User: What surface of the target does this antibody Fv cover? The target is a histidine phosphatase family protein from Bacillales.

Target sequence: MKKLYCIRHCSAEGQHPDAALTADGEKQALDLFLYMKELEIDVIISSPYVRAKQTVRHLAESKKLKIEVDARLGERRLAGTDLPDWLEHLKRSFEDEHAVLPGGESSYEASKRALSLVDDLLQRKENHIALVTHGNLLALLLKAFDPSAGFHTWQALTNPDVYEIDLTEKRVRRLWA

Starting Fv: VH: EVQLVQSGAEVKKPGASVKVSCKASGYTITDYDIYWVRQAPGQGLEWIGEILYDQDDTNFNEKFKSRATLTVDTSTSTAYLELSSLRSEDTAVYYCARGYNLDYWGQGTLVTVSS VL: DIQMTQSPSSLSASVGDRVTITCKASQNIYGWLAWFQQKPGKAPKGLIYSTSNLQSGVPSRFSGSGSGTDFTLTISSLQPEDFATYYCQQHVNNYLTFGQGTKVEIK

Modelled complex:
Amino acid sequence: MKKLYCIRHCSAEGQHPDAALTADGEKQALDLFLYMKELEIDVIISSPYVRAKQTVRHLAESKKLKIEVDARLGERRLAGTDLPDWLEHLKRSFEDEHAVLPGGESSYEASKRALSLVDDLLQRKENHIALVTHGNLLALLLKAFDPSAGFHTWQALTNPDVYEIDLTEKRVRRLWA
Amino acid sequence: EVQLVQSGAEVKKPGASVKVSCKASGYTITDYDIYWVRQAPGQGLEWIGEILYDQDDTNFNEKFKSRATLTVDTSTSTAYLELSSLRSEDTAVYYCARGYNLDYWGQGTLVTVSS
Amino acid sequence: DIQMTQSPSSLSASVGDRVTITCKASQNIYGWLAWFQQKPGKAPKGLIYSTSNLQSGVPSRFSGSGSGTDFTLTISSLQPEDFATYYCQQHVNNYLTFGQGTKVEIK
Repeated sequence: MKKLYCIRHCSAEGQHPDAALTADGEKQALDLFLYMKELEIDVIISSPYVRAKQTVRHLAESKKLKIEVDARLGERRLAGTDLPDWLEHLKRSFEDEHAVLPGGESSYEASKRALSLVDDLLQRKENHIALVTHGNLLALLLKAFDPSAGFHTWQALTNPDVYEIDLTEKRVRRLWA
Repeated sequence: EVQLVQSGAEVKKPGASVKVSCKASGYTITDYDIYWVRQAPGQGLEWIGEILYDQDDTNFNEKFKSRATLTVDTSTSTAYLELSSLRSEDTAVYYCARGYNLDYWGQGTLVTVSS
Repeated sequence: DIQMTQSPSSLSASVGDRVTITCKASQNIYGWLAWFQQKPGKAPKGLIYSTSNLQSGVPSRFSGSGSGTDFTLTISSLQPEDFATYYCQQHVNNYLTFGQGTKVEIK
């Protein structure tokens, strides 16, 4: 009966962990709240990134829930520096989960930390859990429950985006748009 | 530009309380957590705690939890640290900092506790 | 509590030297490691966040690396303005810990 509502953050000013939502992102956060206010949500757990916390601020206030923070929801680091061919590297990382660039983490390492959080959530009493994260990590989390997920899943994500994972039935479905 | 400007130096006796202010400008104070860190003379950095804007959501170093209070006044864009039951070992420079990576720091406030 | 241990606690170096400082966490911190520089009488200044990302305005001679529990700050060619104390810092699980500091002194 345990369900995860996995949320990709709204549009943001940049990639820095402290980069805030854009003006459009703030409007999207309100739209996300209006959509999700009818869902039963027992706890909200967010990436430490400012844009992730801001994405669910309205939902948290309405539900009278704290936004818990868990570092395992942080975006997957592709590399330690910006790369002109980053998209090709990202695509390859879905094909070879152990591929790693200097200063980055592999898809395997990122998946492992995301699933470590899921294992902890199986022990918690809450049945309806909102998770707020980032595009690459979301796609990897979905792939753990839907083997057909991959680079195309990442490509199709929007800001925001919402997926439901039914941990009992091991079923993934997209709820947003 | 983001700035954090702290209140001036304080001299206190053991057993007193001190309230250090940290005025934020150049951003909306409710968008970022505020962190409090101190540094005793000749020592390293020690985290005291953190506060989110709109709730009494605070996390503390257990060492300070019983004596420290963190607040934010949004009308003045000012964060406060209050530390009670002061002891001589509380003599330190107290800093506020902003953001998960502590990317902006106040100038520091020297608090001297002496009998 | 996650403890952060820096090595060495101090070092002496000359302008132009390569300097390496290490930081070890007592448990996995998922790359949430930052490095700070502090000069006497000044507030700390951020150098690196998330293991390897340079803060804005930080010279490229500074670099960070590591994963899991083991992290390194490198200054590729030490400059006169780099004589300072350096701190590593972890920020996971709603609390924050600094390493004890590494003082880099002029030889």

Expert: It covers a patch of loops and helices rich in charged side chains. The heavy chain meets target Asp18, Val50, Lys53, Arg57 and Lys66, while the light chain lies over target His16, Pro17, Ala71, Arg72 and Arg113. Numbering runs sequentially along each chain, with no antibody scheme. All structures and binding changes here are computed, not measured, and reflect how a structure prediction model rates each variant's interface.

User: What happens in the first round, with serine in place of light-chain Tyr30 and valine in place of light-chain Trp32?

Expert: The variant is predicted to bind far worse. Tyr30 originally rests against target Arg72 and Arg113, while Trp32 covers target Pro48, Tyr49 and Ala71 and hydrogen-bonds to the Ala71 backbone. The smaller pair yields no reliable pose. Lost aromatic surface is a likely cause, though neither mutation can be singled out.

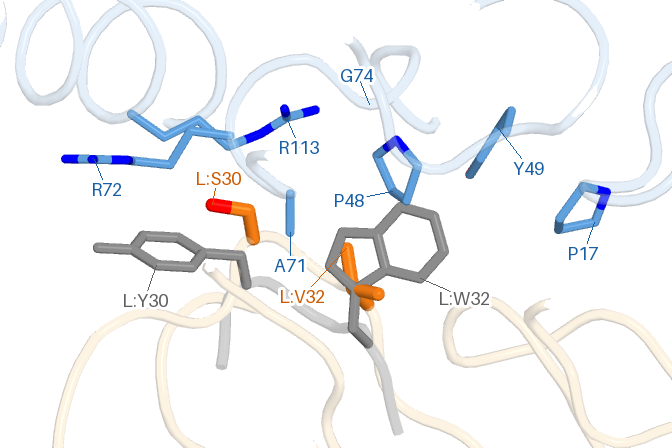
Serine and valine in place of light-chain Tyr30 and Trp32 near target Ala71, Arg72 and Arg113, with old side chains gray, new ones orange and target residues blue. In every panel, a dashed line is a polar contact in that particular model; some don't hold up in repeat predictions, and the text doesn't count them.

User: What about arginine in place of heavy-chain Tyr32?

Expert: It ranks lower than the starting design. Arginine keeps tyrosine's packing and hydrogen bond with target Asp18 and adds a salt bridge, but gives up target Val50. The pose shifts: heavy-chain Tyr53 reaches target Arg57, while light-chain contacts with target Pro48 and His16 disappear. The charge pair apparently cannot repay the lost packing.

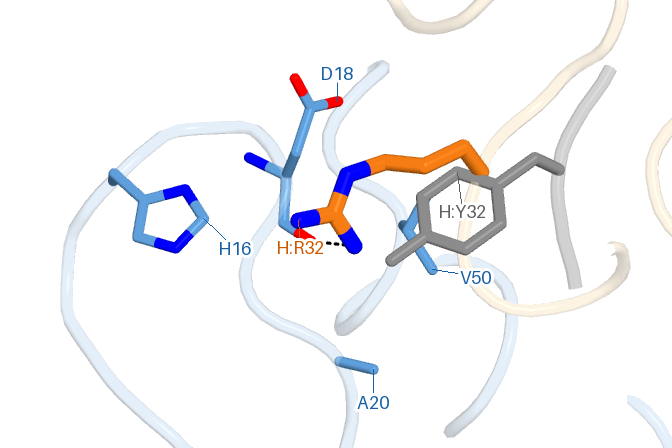
Arginine in place of heavy-chain Tyr32, beside target Asp18 and Val50.

User: And arginine in place of heavy-chain Gly99?

Expert: The predicted effect is strongly negative. Glycine only grazes target Asp18, and with arginine the Fv cannot be placed confidently. There may be no room for a long side chain, even one of complementary charge.

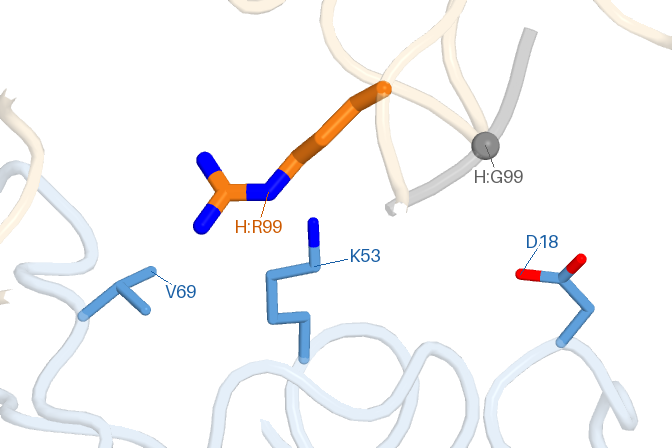
Arginine in place of heavy-chain Gly99, with target Asp18, Lys53 and Val69.

User: How does lysine in place of heavy-chain Asp103 fare?

Expert: It is predicted to impair binding. Aspartate sits near the like charge of target Asp18, but lysine finds no lasting partner. Heavy-chain Tyr53 gains packing with target Arg57 and Glu61, and the heavy-chain Thr58 backbone bonds to target Lys66, so the contacts do not explain the decline.

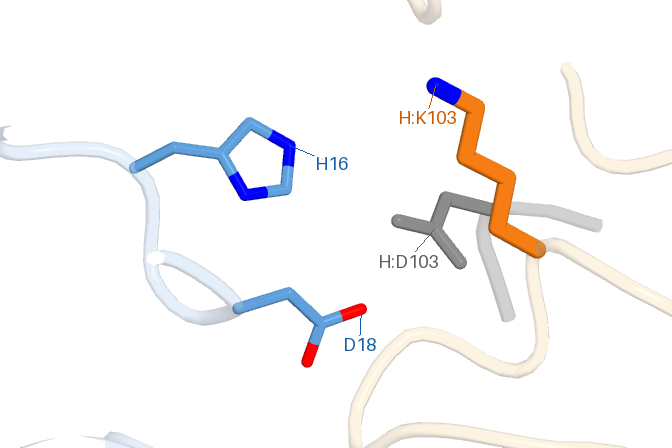
Lysine in place of heavy-chain Asp103, near target His16 and Asp18.

User: What if arginine in place of heavy-chain Gly99 comes with leucine in place of light-chain Trp32?

Expert: That pair ranks far lower. No dependable pose emerges, as with this arginine alone. Leucine lacks the ring that covers target Pro48, Tyr49 and Ala71, but its own cost cannot be separated here.

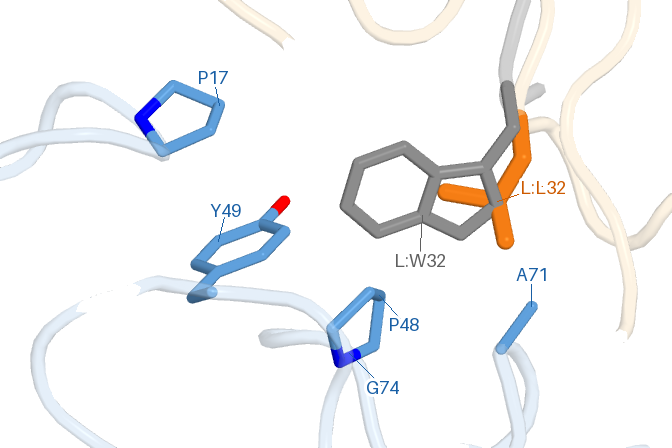
Leucine in place of light-chain Trp32, with target Pro48, Tyr49 and Ala71.

User: What does aspartate in place of light-chain Ser50 do?

Expert: It is predicted to diminish binding sharply. Serine brushes target Pro17 and Arg77, and the variant has no trustworthy pose. Despite the nearby arginine, partly burying a charge here may be costly.

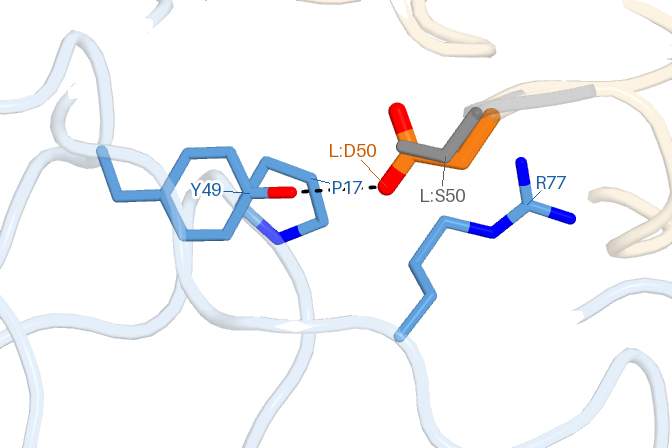
Aspartate in place of light-chain Ser50, near target Pro17 and Arg77.

User: How about histidine in place of light-chain Tyr30?

Expert: This variant is predicted to bind worse. Histidine still lies against target Arg72 and Arg113 and adds a backbone hydrogen bond to target Arg77, while heavy-chain Tyr53 meets target Arg57. Those contacts offer no clear explanation, although tyrosine's larger ring may suit the arginines better.

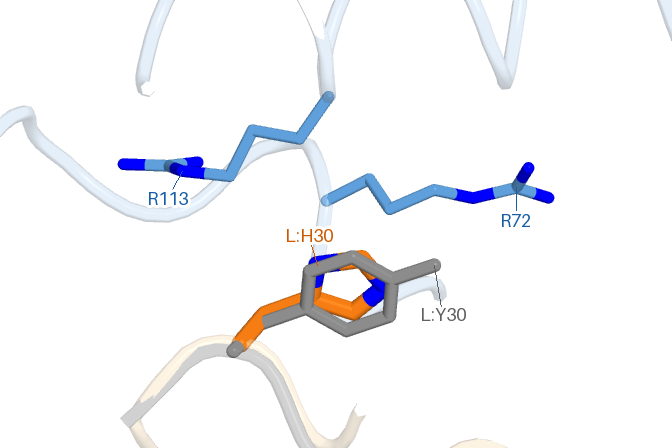
Histidine in place of light-chain Tyr30, beside target Arg72 and Arg113.

User: What comes of arginine in place of heavy-chain Asp33 with phenylalanine in place of heavy-chain Gly99?

Expert: The predicted effect is very negative. Asp33 forms a salt bridge with target Lys53, which arginine would probably repel, and phenylalanine adds bulk near target Asp18. Without a credible pose, either or both could be responsible.

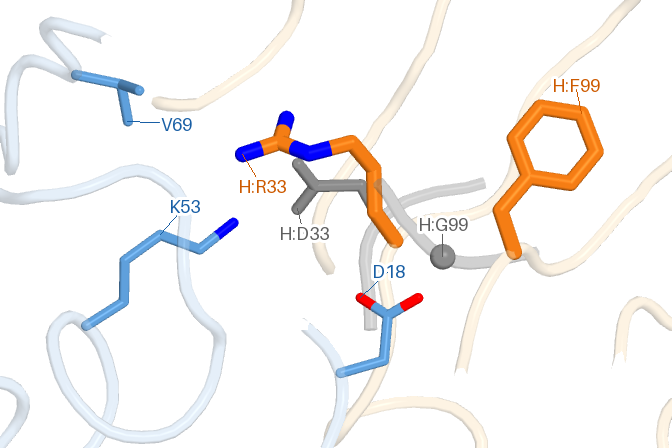
Arginine and phenylalanine in place of heavy-chain Asp33 and Gly99, laid onto the earlier design's pose near target Asp18 and Lys53.

User: And lysine in place of heavy-chain Asn101?

Expert: It ranks far lower, so the starting Fv remains the best design so far. Asparagine lightly touches target His16, Pro17 and Asp18, whereas lysine leaves the placement uncertain. A long, charged side chain may fit poorly against this loop.

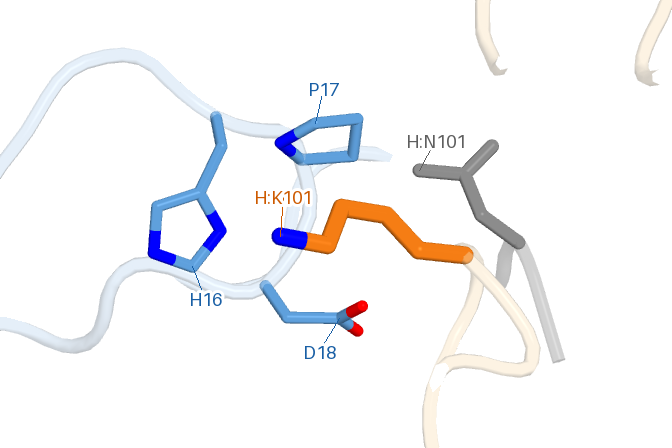
Lysine in place of heavy-chain Asn101, with target His16, Pro17 and Asp18.

User: What happens with glutamate in place of heavy-chain Asp103?

Expert: It is predicted to improve binding and is carried forward in the best design so far. Glutamate remains near the negative charge of target Asp18, but now touches and hydrogen-bonds to target His16. Its extra methylene seems to provide the reach that aspartate lacks.

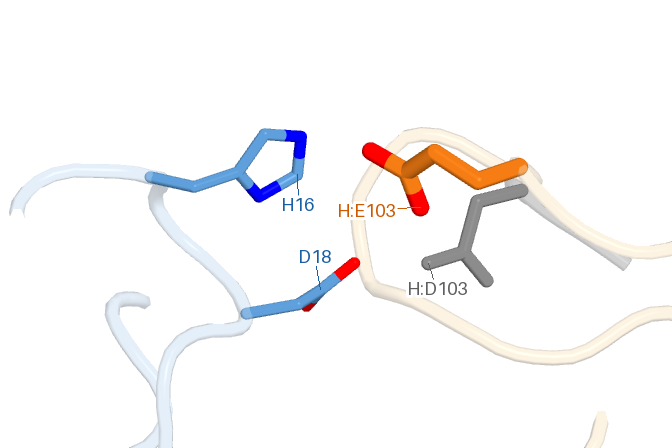
Glutamate in place of heavy-chain Asp103, near target His16 and Asp18.

User: On that background, what about isoleucine in place of light-chain Tyr49?

Expert: The variant is predicted to bind worse. This framework tyrosine spans target His16 and Pro17, while isoleucine reaches only Pro17. Hydrogen bonds to target Asp18, His16 and Gly103 vanish from heavy-chain Tyr100, heavy-chain Glu103 and light-chain Ser52, respectively. New heavy-chain contacts with target Arg57, Lys66 and Val69 apparently fall short, suggesting that the ring helps seat its neighbours.

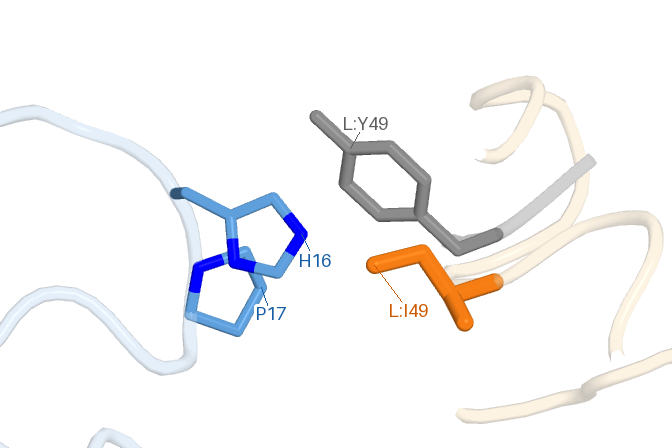
Isoleucine in place of light-chain Tyr49, beside target His16 and Pro17.

User: How does a round with tryptophan in place of heavy-chain Tyr32 and glutamate in place of heavy-chain Asp57 go?

Expert: It ranks far below the best design so far. Tryptophan retains packing against target Asp18 and Val50 but loses the hydrogen bond to the Asp18 backbone. Glutamate touches target Lys66 without the earlier salt bridge. Either polar loss could matter.

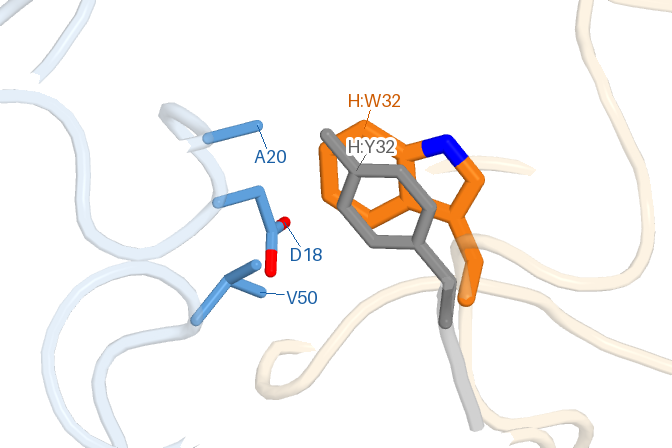
Tryptophan in place of heavy-chain Tyr32, with target Asp18, Ala20 and Val50.

User: And glutamine in place of heavy-chain Tyr32 with tyrosine in place of heavy-chain Gly99?

Expert: Together they are predicted to impair binding severely. No convincing pose remains to inspect. Glutamine removes the ring lying against target Asp18 and Val50, and tyrosine may crowd the space at position 99, but their effects are entangled.

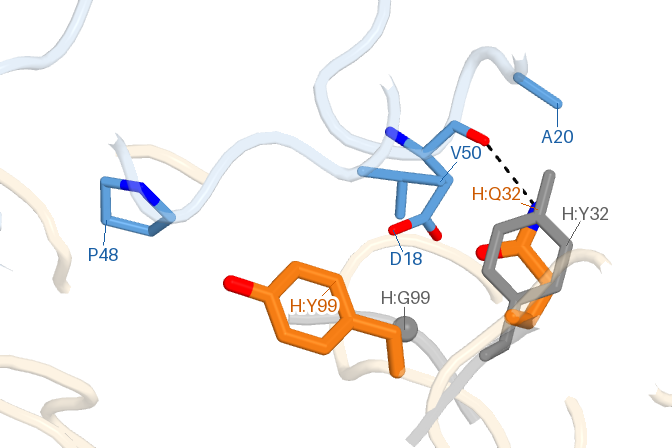
Glutamine and tyrosine in place of heavy-chain Tyr32 and Gly99, near target Asp18, Pro48 and Val50.

User: What about glutamate in place of heavy-chain Asp57 with leucine in place of light-chain Gly31?

Expert: The predicted effect is negative. Glutamate keeps the salt bridge to target Lys66 this time, and leucine rests on target Arg77 and Glu105, where glycine only skims Arg77. Heavy-chain Asp54 gains a salt bridge with target Arg57, and light-chain Trp32 trades target Pro48 for Gly74. The contacts leave the decline unexplained.

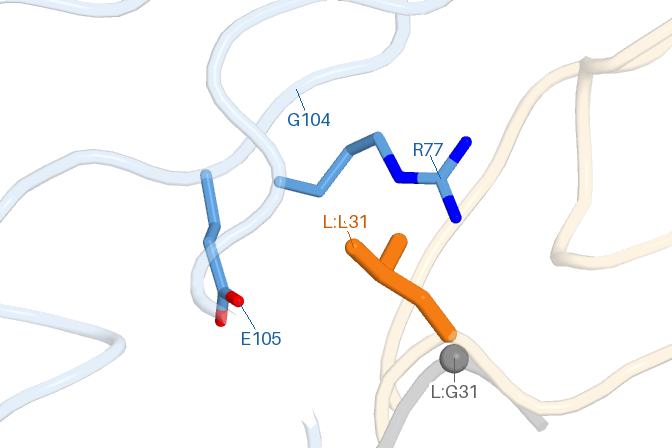
Leucine in place of light-chain Gly31, beside target Arg77 and Glu105.

User: What does tyrosine in place of heavy-chain Asp57 do?

Expert: That variant is predicted to bind much worse. Tyrosine cannot reproduce aspartate's salt bridge with target Lys66, and the pose becomes unreliable. Lost charge and added bulk are both plausible causes.

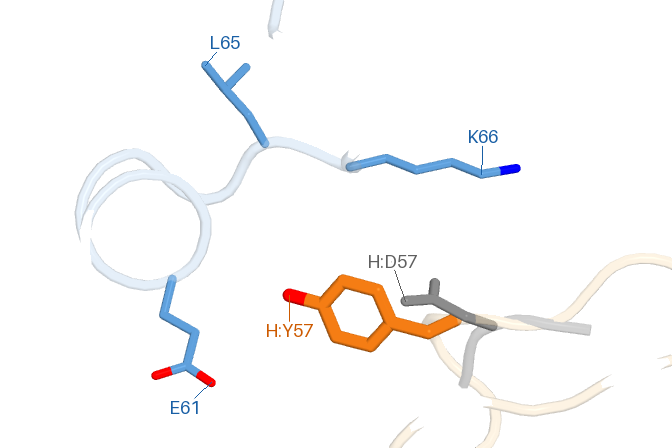
Tyrosine in place of heavy-chain Asp57, with target Glu61, Leu65 and Lys66.

User: How about threonine in place of heavy-chain Asn101 with glutamate in place of light-chain Gln55?

Expert: The pair is predicted to boost binding greatly, and both mutations join the best design so far. Where asparagine just grazes target Pro17, threonine nestles against target His16 and Pro17 and hydrogen-bonds to target Asp18 through both backbone and side chain. Light-chain Glu55 turns a faint contact with target His16 into a hydrogen bond, while heavy-chain Glu103 loses its own. Light-chain Trp32 moves from target Pro48 to Gly74. A closer polar fit to the His16 loop probably explains the gain, though neither mutation is tested alone.

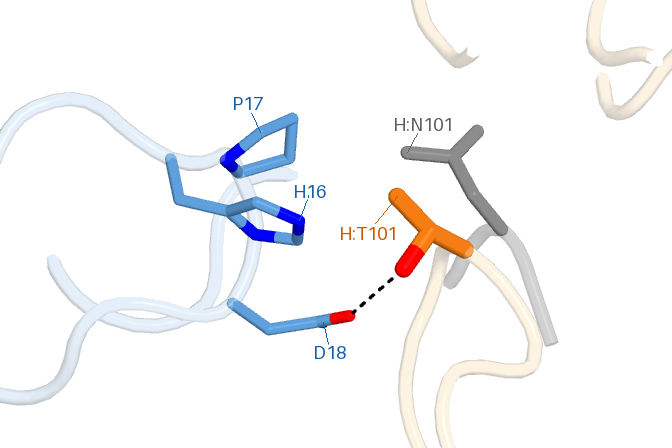
Threonine in place of heavy-chain Asn101, with target His16, Pro17 and Asp18.

User: And phenylalanine in place of light-chain Val92?

Expert: It ranks higher and is kept. Valine touches target Ala71, whereas phenylalanine also covers target Arg72, which light-chain Tyr30 releases. Light-chain Asn94 gains a hydrogen bond to the target Val69 backbone. The broad ring plausibly suits alanine's methyl group and arginine's long side chain.

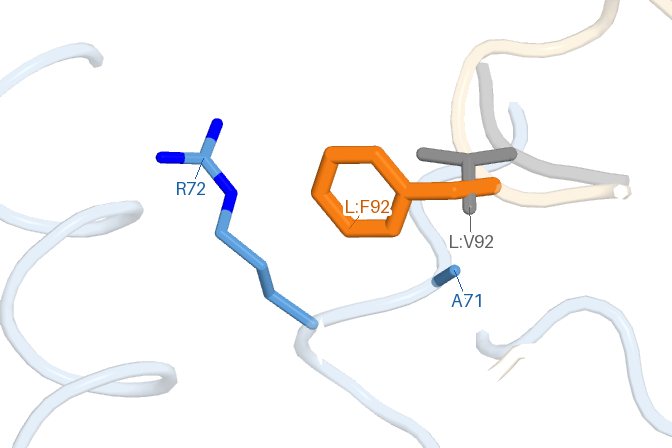
Phenylalanine in place of light-chain Val92, beside target Ala71 and Arg72.

User: Which design is best overall?

Expert: The one combining heavy-chain Thr101 and Glu103 with light-chain Glu55 and Phe92. It is predicted to bind far better than the start, with a confidently modelled interface.

Final Fv: VH: EVQLVQSGAEVKKPGASVKVSCKASGYTITDYDIYWVRQAPGQGLEWIGEILYDQDDTNFNEKFKSRATLTVDTSTSTAYLELSSLRSEDTAVYYCARGYTLEYWGQGTLVTVSS VL: DIQMTQSPSSLSASVGDRVTITCKASQNIYGWLAWFQQKPGKAPKGLIYSTSNLESGVPSRFSGSGSGTDFTLTISSLQPEDFATYYCQQHFNNYLTFGQGTKVEIK

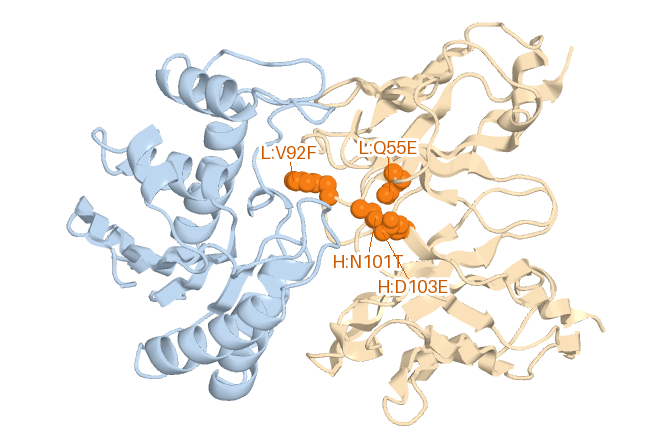
The whole final complex, with the target pale blue, the binder pale orange and side chains that differ from the start as orange spheres.

User: What does this target want from a binder?

Expert: Around target His16, Pro17 and Asp18, the predictions favor close packing with hydrogen bonds. That means tyrosines at heavy-chain 32 and 100 and light-chain 49, glutamate at heavy-chain 103, and compact heavy-chain Thr101 paired with light-chain Glu55. Across target Ala71, Arg72 and Arg113, they favor broad aromatic rings: light-chain Tyr30, Trp32 and Phe92. Heavy-chain Asp31 and Asp33 supply acidic partners for target Arg57 and Lys53. Aspartate also remains the preferred choice at heavy-chain 57, although its salt bridge is not among the final contacts.

The predictions argue against chasing target Asp18 with positive charge, since every arginine or lysine tried near it ranks lower. They also disfavor shrinking the interface aromatics, putting aspartate at light-chain 50, and placing a bulky side chain where heavy-chain Gly99 sits.